The binder covers a surface of a Planctomycetota thioesterase made up of an exposed strand, its neighbors in the sheet and part of a nearby helix. Hydrophobic patches there are interspersed with charged side chains, many of them arginines. Every structure and binding effect described here is computed, not measured.

The target sequence is: MVLPARDRARRRHRRAKTMIQTTFQPIDAAGASFKEIGMEIPEHAFHASVQVGDDGISRGVPHVNNAEYVRWIDRLAEMATDAAGFTRASMLGENRMWFVARHEIDYRGEAFEGDRLLAATWLDSWTRTTVHRATAIIDASEPRPICTAVTRWAFVNLETRRPARIPPELRAAFPAGHVKGATNP

The starting design, a minibinder of 64 residues, is: MEEVYSQEFEHKGRTVRIWGRLVDDPETGKQYTQSYVQIGDDPNIIVLKDDEAFMKFLRELFFN

Modelled complex:
Amino acid sequence: MVLPARDRARRRHRRAKTMIQTTFQPIDAAGASFKEIGMEIPEHAFHASVQVGDDGISRGVPHVNNAEYVRWIDRLAEMATDAAGFTRASMLGENRMWFVARHEIDYRGEAFEGDRLLAATWLDSWTRTTVHRATAIIDASEPRPICTAVTRWAFVNLETRRPARIPPELRAAFPAGHVKGATNP
Amino acid sequence: MEEVYSQEFEHKGRTVRIWGRLVDDPETGKQYTQSYVQIGDDPNIIVLKDDEAFMKFLRELFFN
């Protein structure tokens, strides 16, 4: 637990401060809320609710730290890939790994402790060895944009030490239409 | 600044470490990650300024 800088001064309210963790819960489609603010989310997107704790709030500011959104984006990607049956541990056990090549993040609004957010993440496009993953996060209570991002991931086979072709069965585990609407079966 | 991701793997008997930091684009208000690489204990840290440089680095590392 990271304590405030003044904990050594033993403020009157010492109790060991237990941080409230931000939590993520998979949910069924939340596209209507995104649509209210002009965001079109693919039907195959992975959705989660986010209950914002205080574990990502920097000292001296009331809102979520910008770096924390990168951790949220990574967590949402892991949840989506796990839901498709391809856990990171199982891939690593087969000497395969995803590397983040780049995040690009647009901070569109602030989030605060106690906020309930809706998140959606989906694969936007593929090349032979990379994917682009889109993520969108909005406030659930008063729909407004919080964060949008695009992340480029590279897929690598650690045994051959080569960029690996993404296996057809892995691509098939994500619904058709990874490209927005253009590829519905 | 703060590392926002960190990745490592073994290549030809050396640990390759790749990490990223957030960098501001003052014209757009967006942030992006800039990546850094250390091979083994080499003090010469490689800076990968964009995703094209990152993908080129991975291709060169793994195809050679």

The binder's third strand pairs with the target's strand at H103 and I105, while its first two strands and its helix cover the ground on either side. Each variant is built on the incumbent, the best design so far, and compared with it.

We begin with L22Y, in the binder's second strand, where leucine rests against A67 and V70 of the target's helix. Predicted binding moves downward. The variant cannot be placed reliably on the target, but a likely explanation is that these small hydrophobic residues leave little room for a phenol ring.

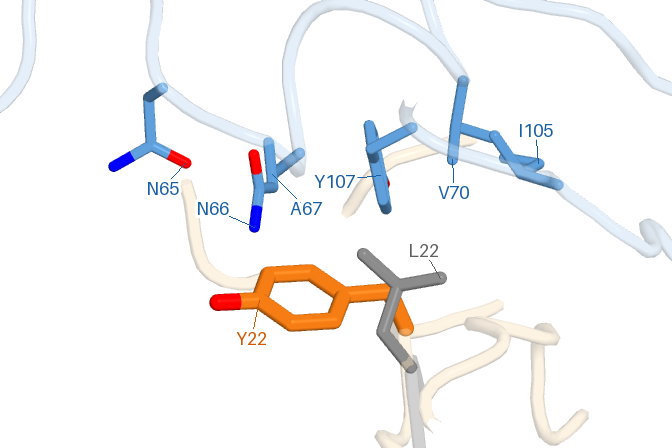
L22Y beside target A67 and V70, with the old side chain in gray, the new one in orange and target residues in blue. Throughout, dashed lines are the polar contacts of just the one model drawn; the description keeps to bonds found in a majority of the models.

Y32E replaces a third-strand tyrosine that lies against target R102 and E104. The computed result is a large decrease in binding. No dependable pose emerges. Glutamate could in principle pair with R102, but it probably sacrifices the ring's broad contact and brings negative charge close to E104.

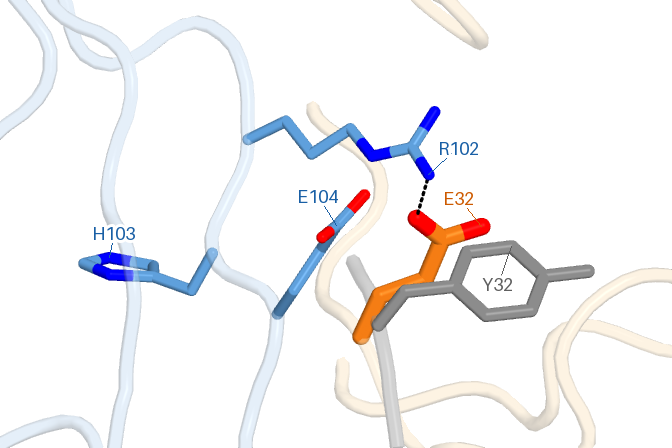
Y32E with target R102, H103 and E104.

Y32N puts a small neutral amide in place of the same ring. Compared with the incumbent, it shows a large loss of predicted affinity, and its placement is uncertain. Charge repulsion cannot account for this one, which suggests that asparagine is too short to cover target R102 and E104.

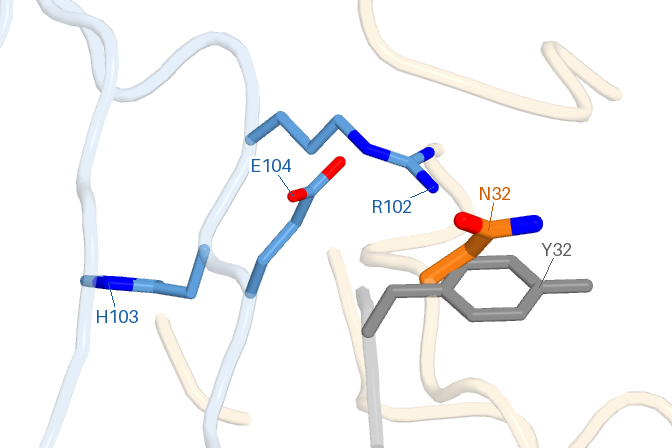
Y32N, laid onto the incumbent's pose, with target R102, H103 and E104.

In the first strand, F9D changes a phenylalanine that contacts target F99 and L158. This variant is predicted to bind worse. Its contacts are unresolved, though a carboxylate would presumably give up water here and find no partner in return.

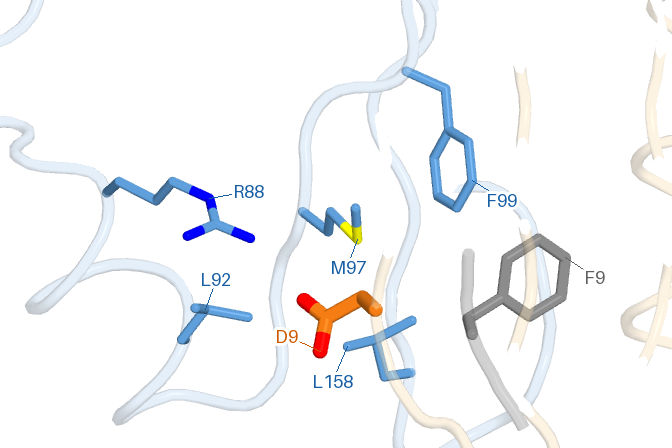
F9D near target M97, F99 and L158.

F63Y adds a hydroxyl to a ring at the end of the binder's helix, next to target P163. The modelled effect is about neutral, so the incumbent stays. The tyrosine leans on target R162 instead, apparently trading one peripheral contact for another of similar value.

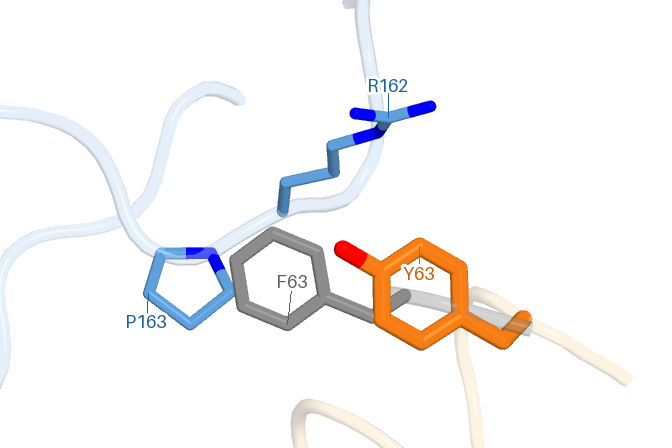
F63Y with target R162 and P163.

L22Q returns to the leucine on target A67 and V70, keeping a similar size but adding polarity. Predicted binding falls steeply, and no clear pose is found. These target side chains offer an amide no hydrogen bonds. Taken with tyrosine, the result suggests that the position needs both greasiness and modest bulk.

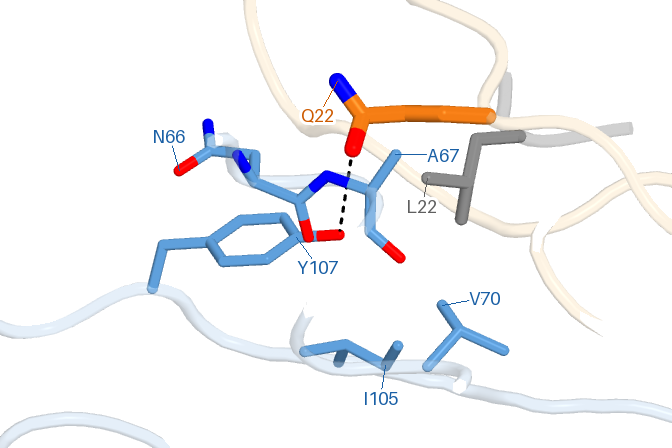
L22Q near target A67, V70 and I105.

T33H alters the paired strand itself. The threonine touches target H103 and makes two hydrogen bonds to its backbone, one from the main chain and one from the side chain. The calculation gives a large decrease in binding. With no trustworthy pose, we can only infer that the ring crowds the pairing and cannot stand in for the hydroxyl.

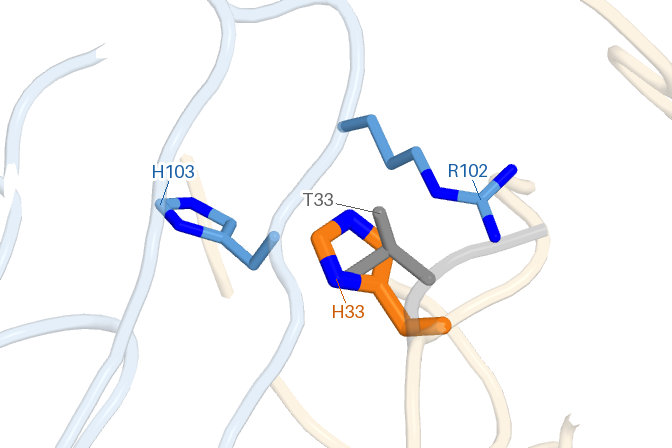
T33H with target R102 and H103.

T33S keeps the hydroxyl that bonds to target H103 and removes only a methyl group. Against the incumbent, it loses predicted affinity, though less than histidine does. The binding geometry is again unclear. Threonine's branch probably adds packing and helps hold the strand extended.

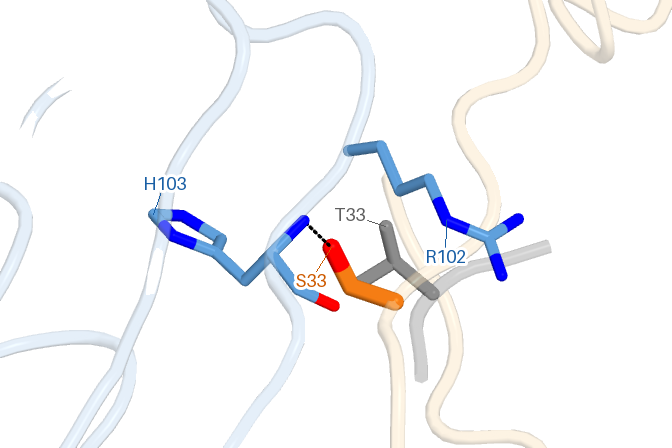
T33S with target R102 and H103.

K30D reverses the charge of a third-strand lysine lying against target D106. It is expected to bind far worse. The model settles on no pose, but two neighboring aspartates would plausibly repel each other.

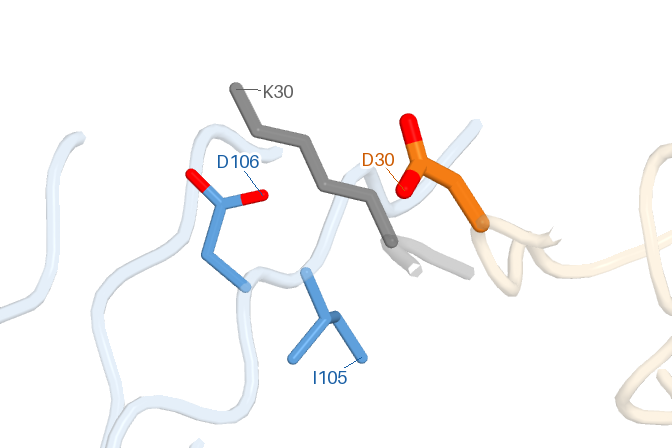
K30D with target I105 and D106.

Y32R swaps the tyrosine on target R102 and E104 for a long, positive side chain. The mutation has essentially no predicted effect and is not kept. Arginine only grazes target R102, H103 and E104, while binder D25 ends up near the like-charged E104. Its length and flat, charged tip may compensate in a way that glutamate and asparagine cannot, although the contacts do not show how.

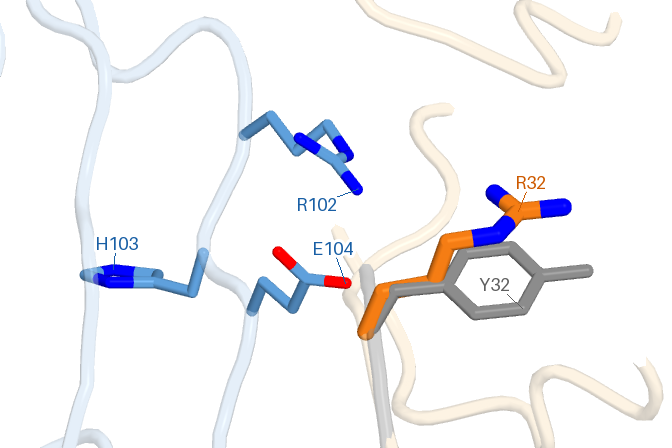
Y32R with target R102, H103 and E104.

T33L makes the threonine at target H103 larger and wholly nonpolar. Computed binding drops sharply, leaving no reliable pose. Leucine lacks the hydroxyl and may also crowd the site. The substitutions here suggest that the hydroxyl and the compact branched shape both matter.

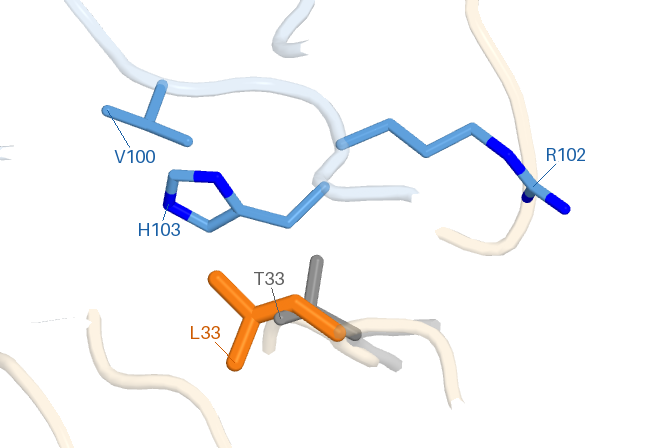
T33L with target V100, R102 and H103.

D51Q removes a charge from the binder's helix, where aspartate touches target R102 and forms a salt bridge with target R152. Predicted binding is about unchanged, and the incumbent stands. Glutamine packs against R152 and hydrogen-bonds to it, perhaps making up for the salt bridge. The R102 contact disappears, as does the one between binder F9 and target L158.

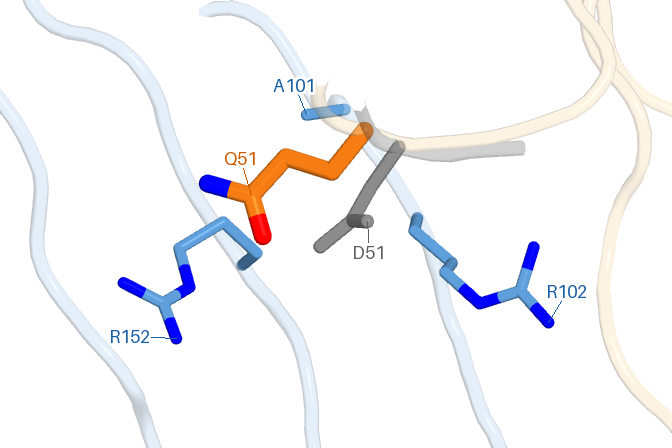
D51Q with target A101, R102 and R152.

F54K replaces a phenylalanine in the binder's helix that sits on target F99, V100 and A101. Compared with the incumbent, the modelled loss of affinity is large. The variant has no well-defined pose. Lysine would probably bury a charge on this hydrophobic stretch while covering it less well than a ring.

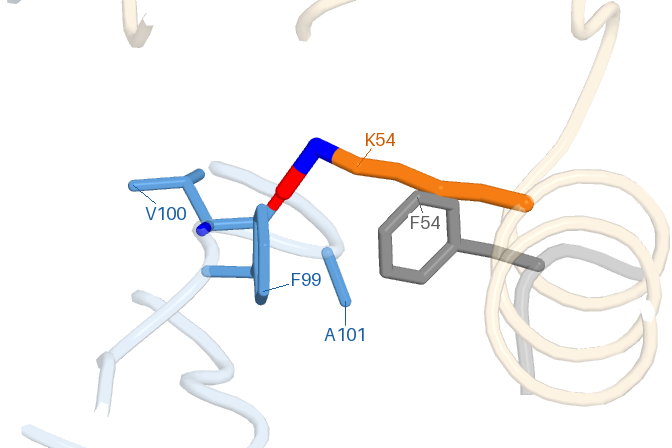
F54K with target F99, V100 and A101.

H11F exchanges a first-strand histidine, which contacts target R161, for a nonpolar ring. The prediction is that it binds worse. No convincing pose is available to explain why, though this charged edge may prefer a polar neighbor.

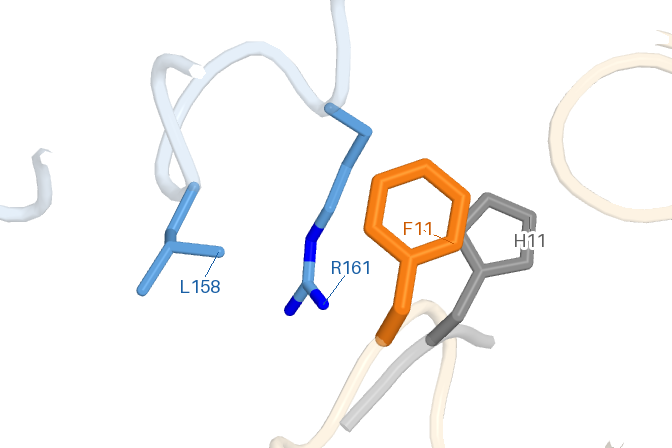
H11F, laid onto the incumbent's pose, with target L158 and R161.

S35P changes a third-strand serine that only brushes target A101. The predicted effect is favorable, and this variant becomes the incumbent. Proline brushes A101 just as lightly, so contacts do not explain the gain. Its ring restricts the backbone and may steady the strand just beyond the paired segment.

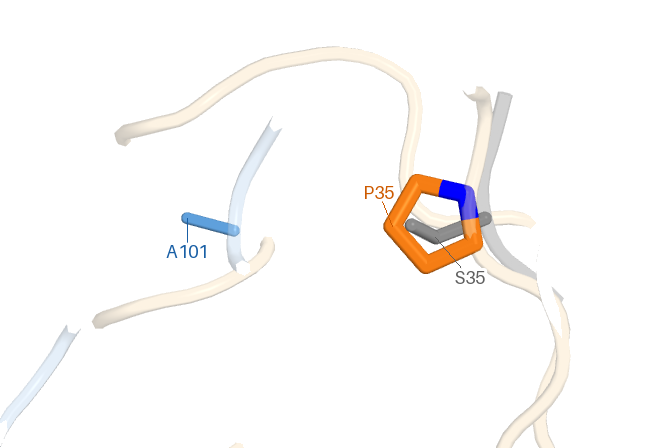
S35P with target A101.

Q34R, added to S35P, changes the neighboring glutamine, which has no lasting contact with the target. Predicted binding moves upward, and the double mutant takes over. Arginine makes no lasting contact either, but binder E3 gains a backbone hydrogen bond to target R71. The effect seems indirect, perhaps a small adjustment in how the binder's sheet sits.

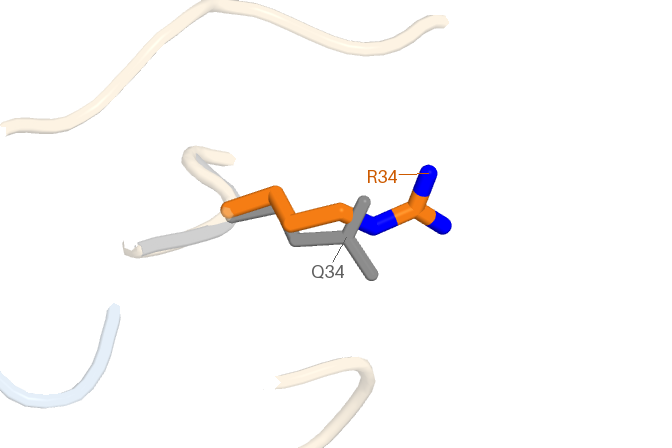
Q34R, with no target residue close enough to be drawn.

D51E, made on Q34R+S35P, lengthens the aspartate that touches target R102 and pairs with target R152. Computed binding increases, so this mutation is kept too. Glutamate retains the salt bridge and packing with R152 but leaves R102, and binder M55 loses its contact with target T130. The extra carbon may allow a more relaxed salt bridge. Glutamine has similar reach without the charge and brought no gain, although it was tried on the starting design.

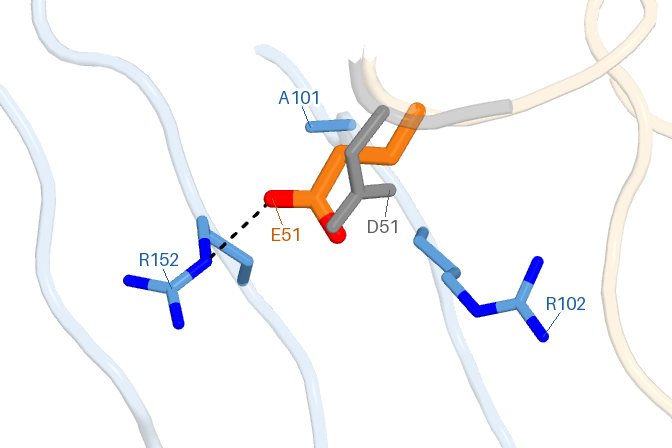
D51E with target A101, R102 and R152.

The best design overall is Q34R+S35P+D51E, with a confidently modelled interface and far better predicted binding than the start.

Its sequence is: MEEVYSQEFEHKGRTVRIWGRLVDDPETGKQYTRPYVQIGDDPNIIVLKDEEAFMKFLRELFFN

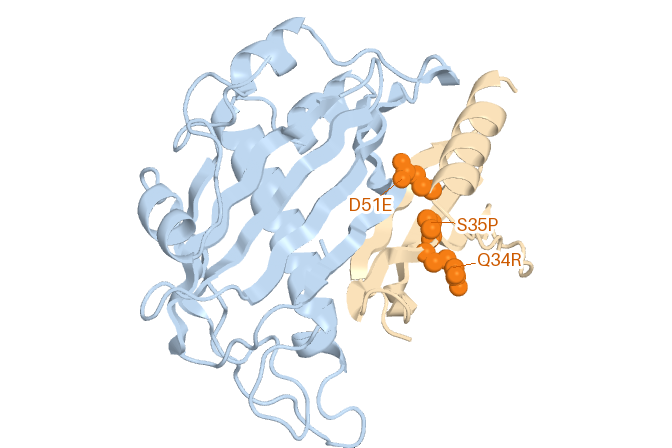
The final complex, with the target in pale blue, the binder in pale orange and the side chains changed from the start as orange spheres.

For this target, the predictions favor backbone pairing from binder Q31 and T33 to target I105 and H103, with threonine's hydroxyl and branch intact. They favor hydrophobic cover nearby: binder F54 and F9 around target F99, and the moderately sized L22 on target A67 and V70. Binder position 32 does best with a long side chain, tyrosine or arginine, and position 11 prefers histidine to phenylalanine. Position 63 accepts either phenylalanine or tyrosine.

Among charged contacts, the models favor lysine at binder position 30 beside target D106 and glutamate at 51 against target R152. Arginine at 34 and proline at 35 help with little or no direct contact. Binder E2, V4, Y5, Q7, M55 and F62 also line the modelled interface but were not varied. The changes predicted to cost most, and so the ones to avoid, are polar or charged groups on the hydrophobic patches, acids beside target E104 or D106, a short side chain at binder position 32 and extra bulk at 33.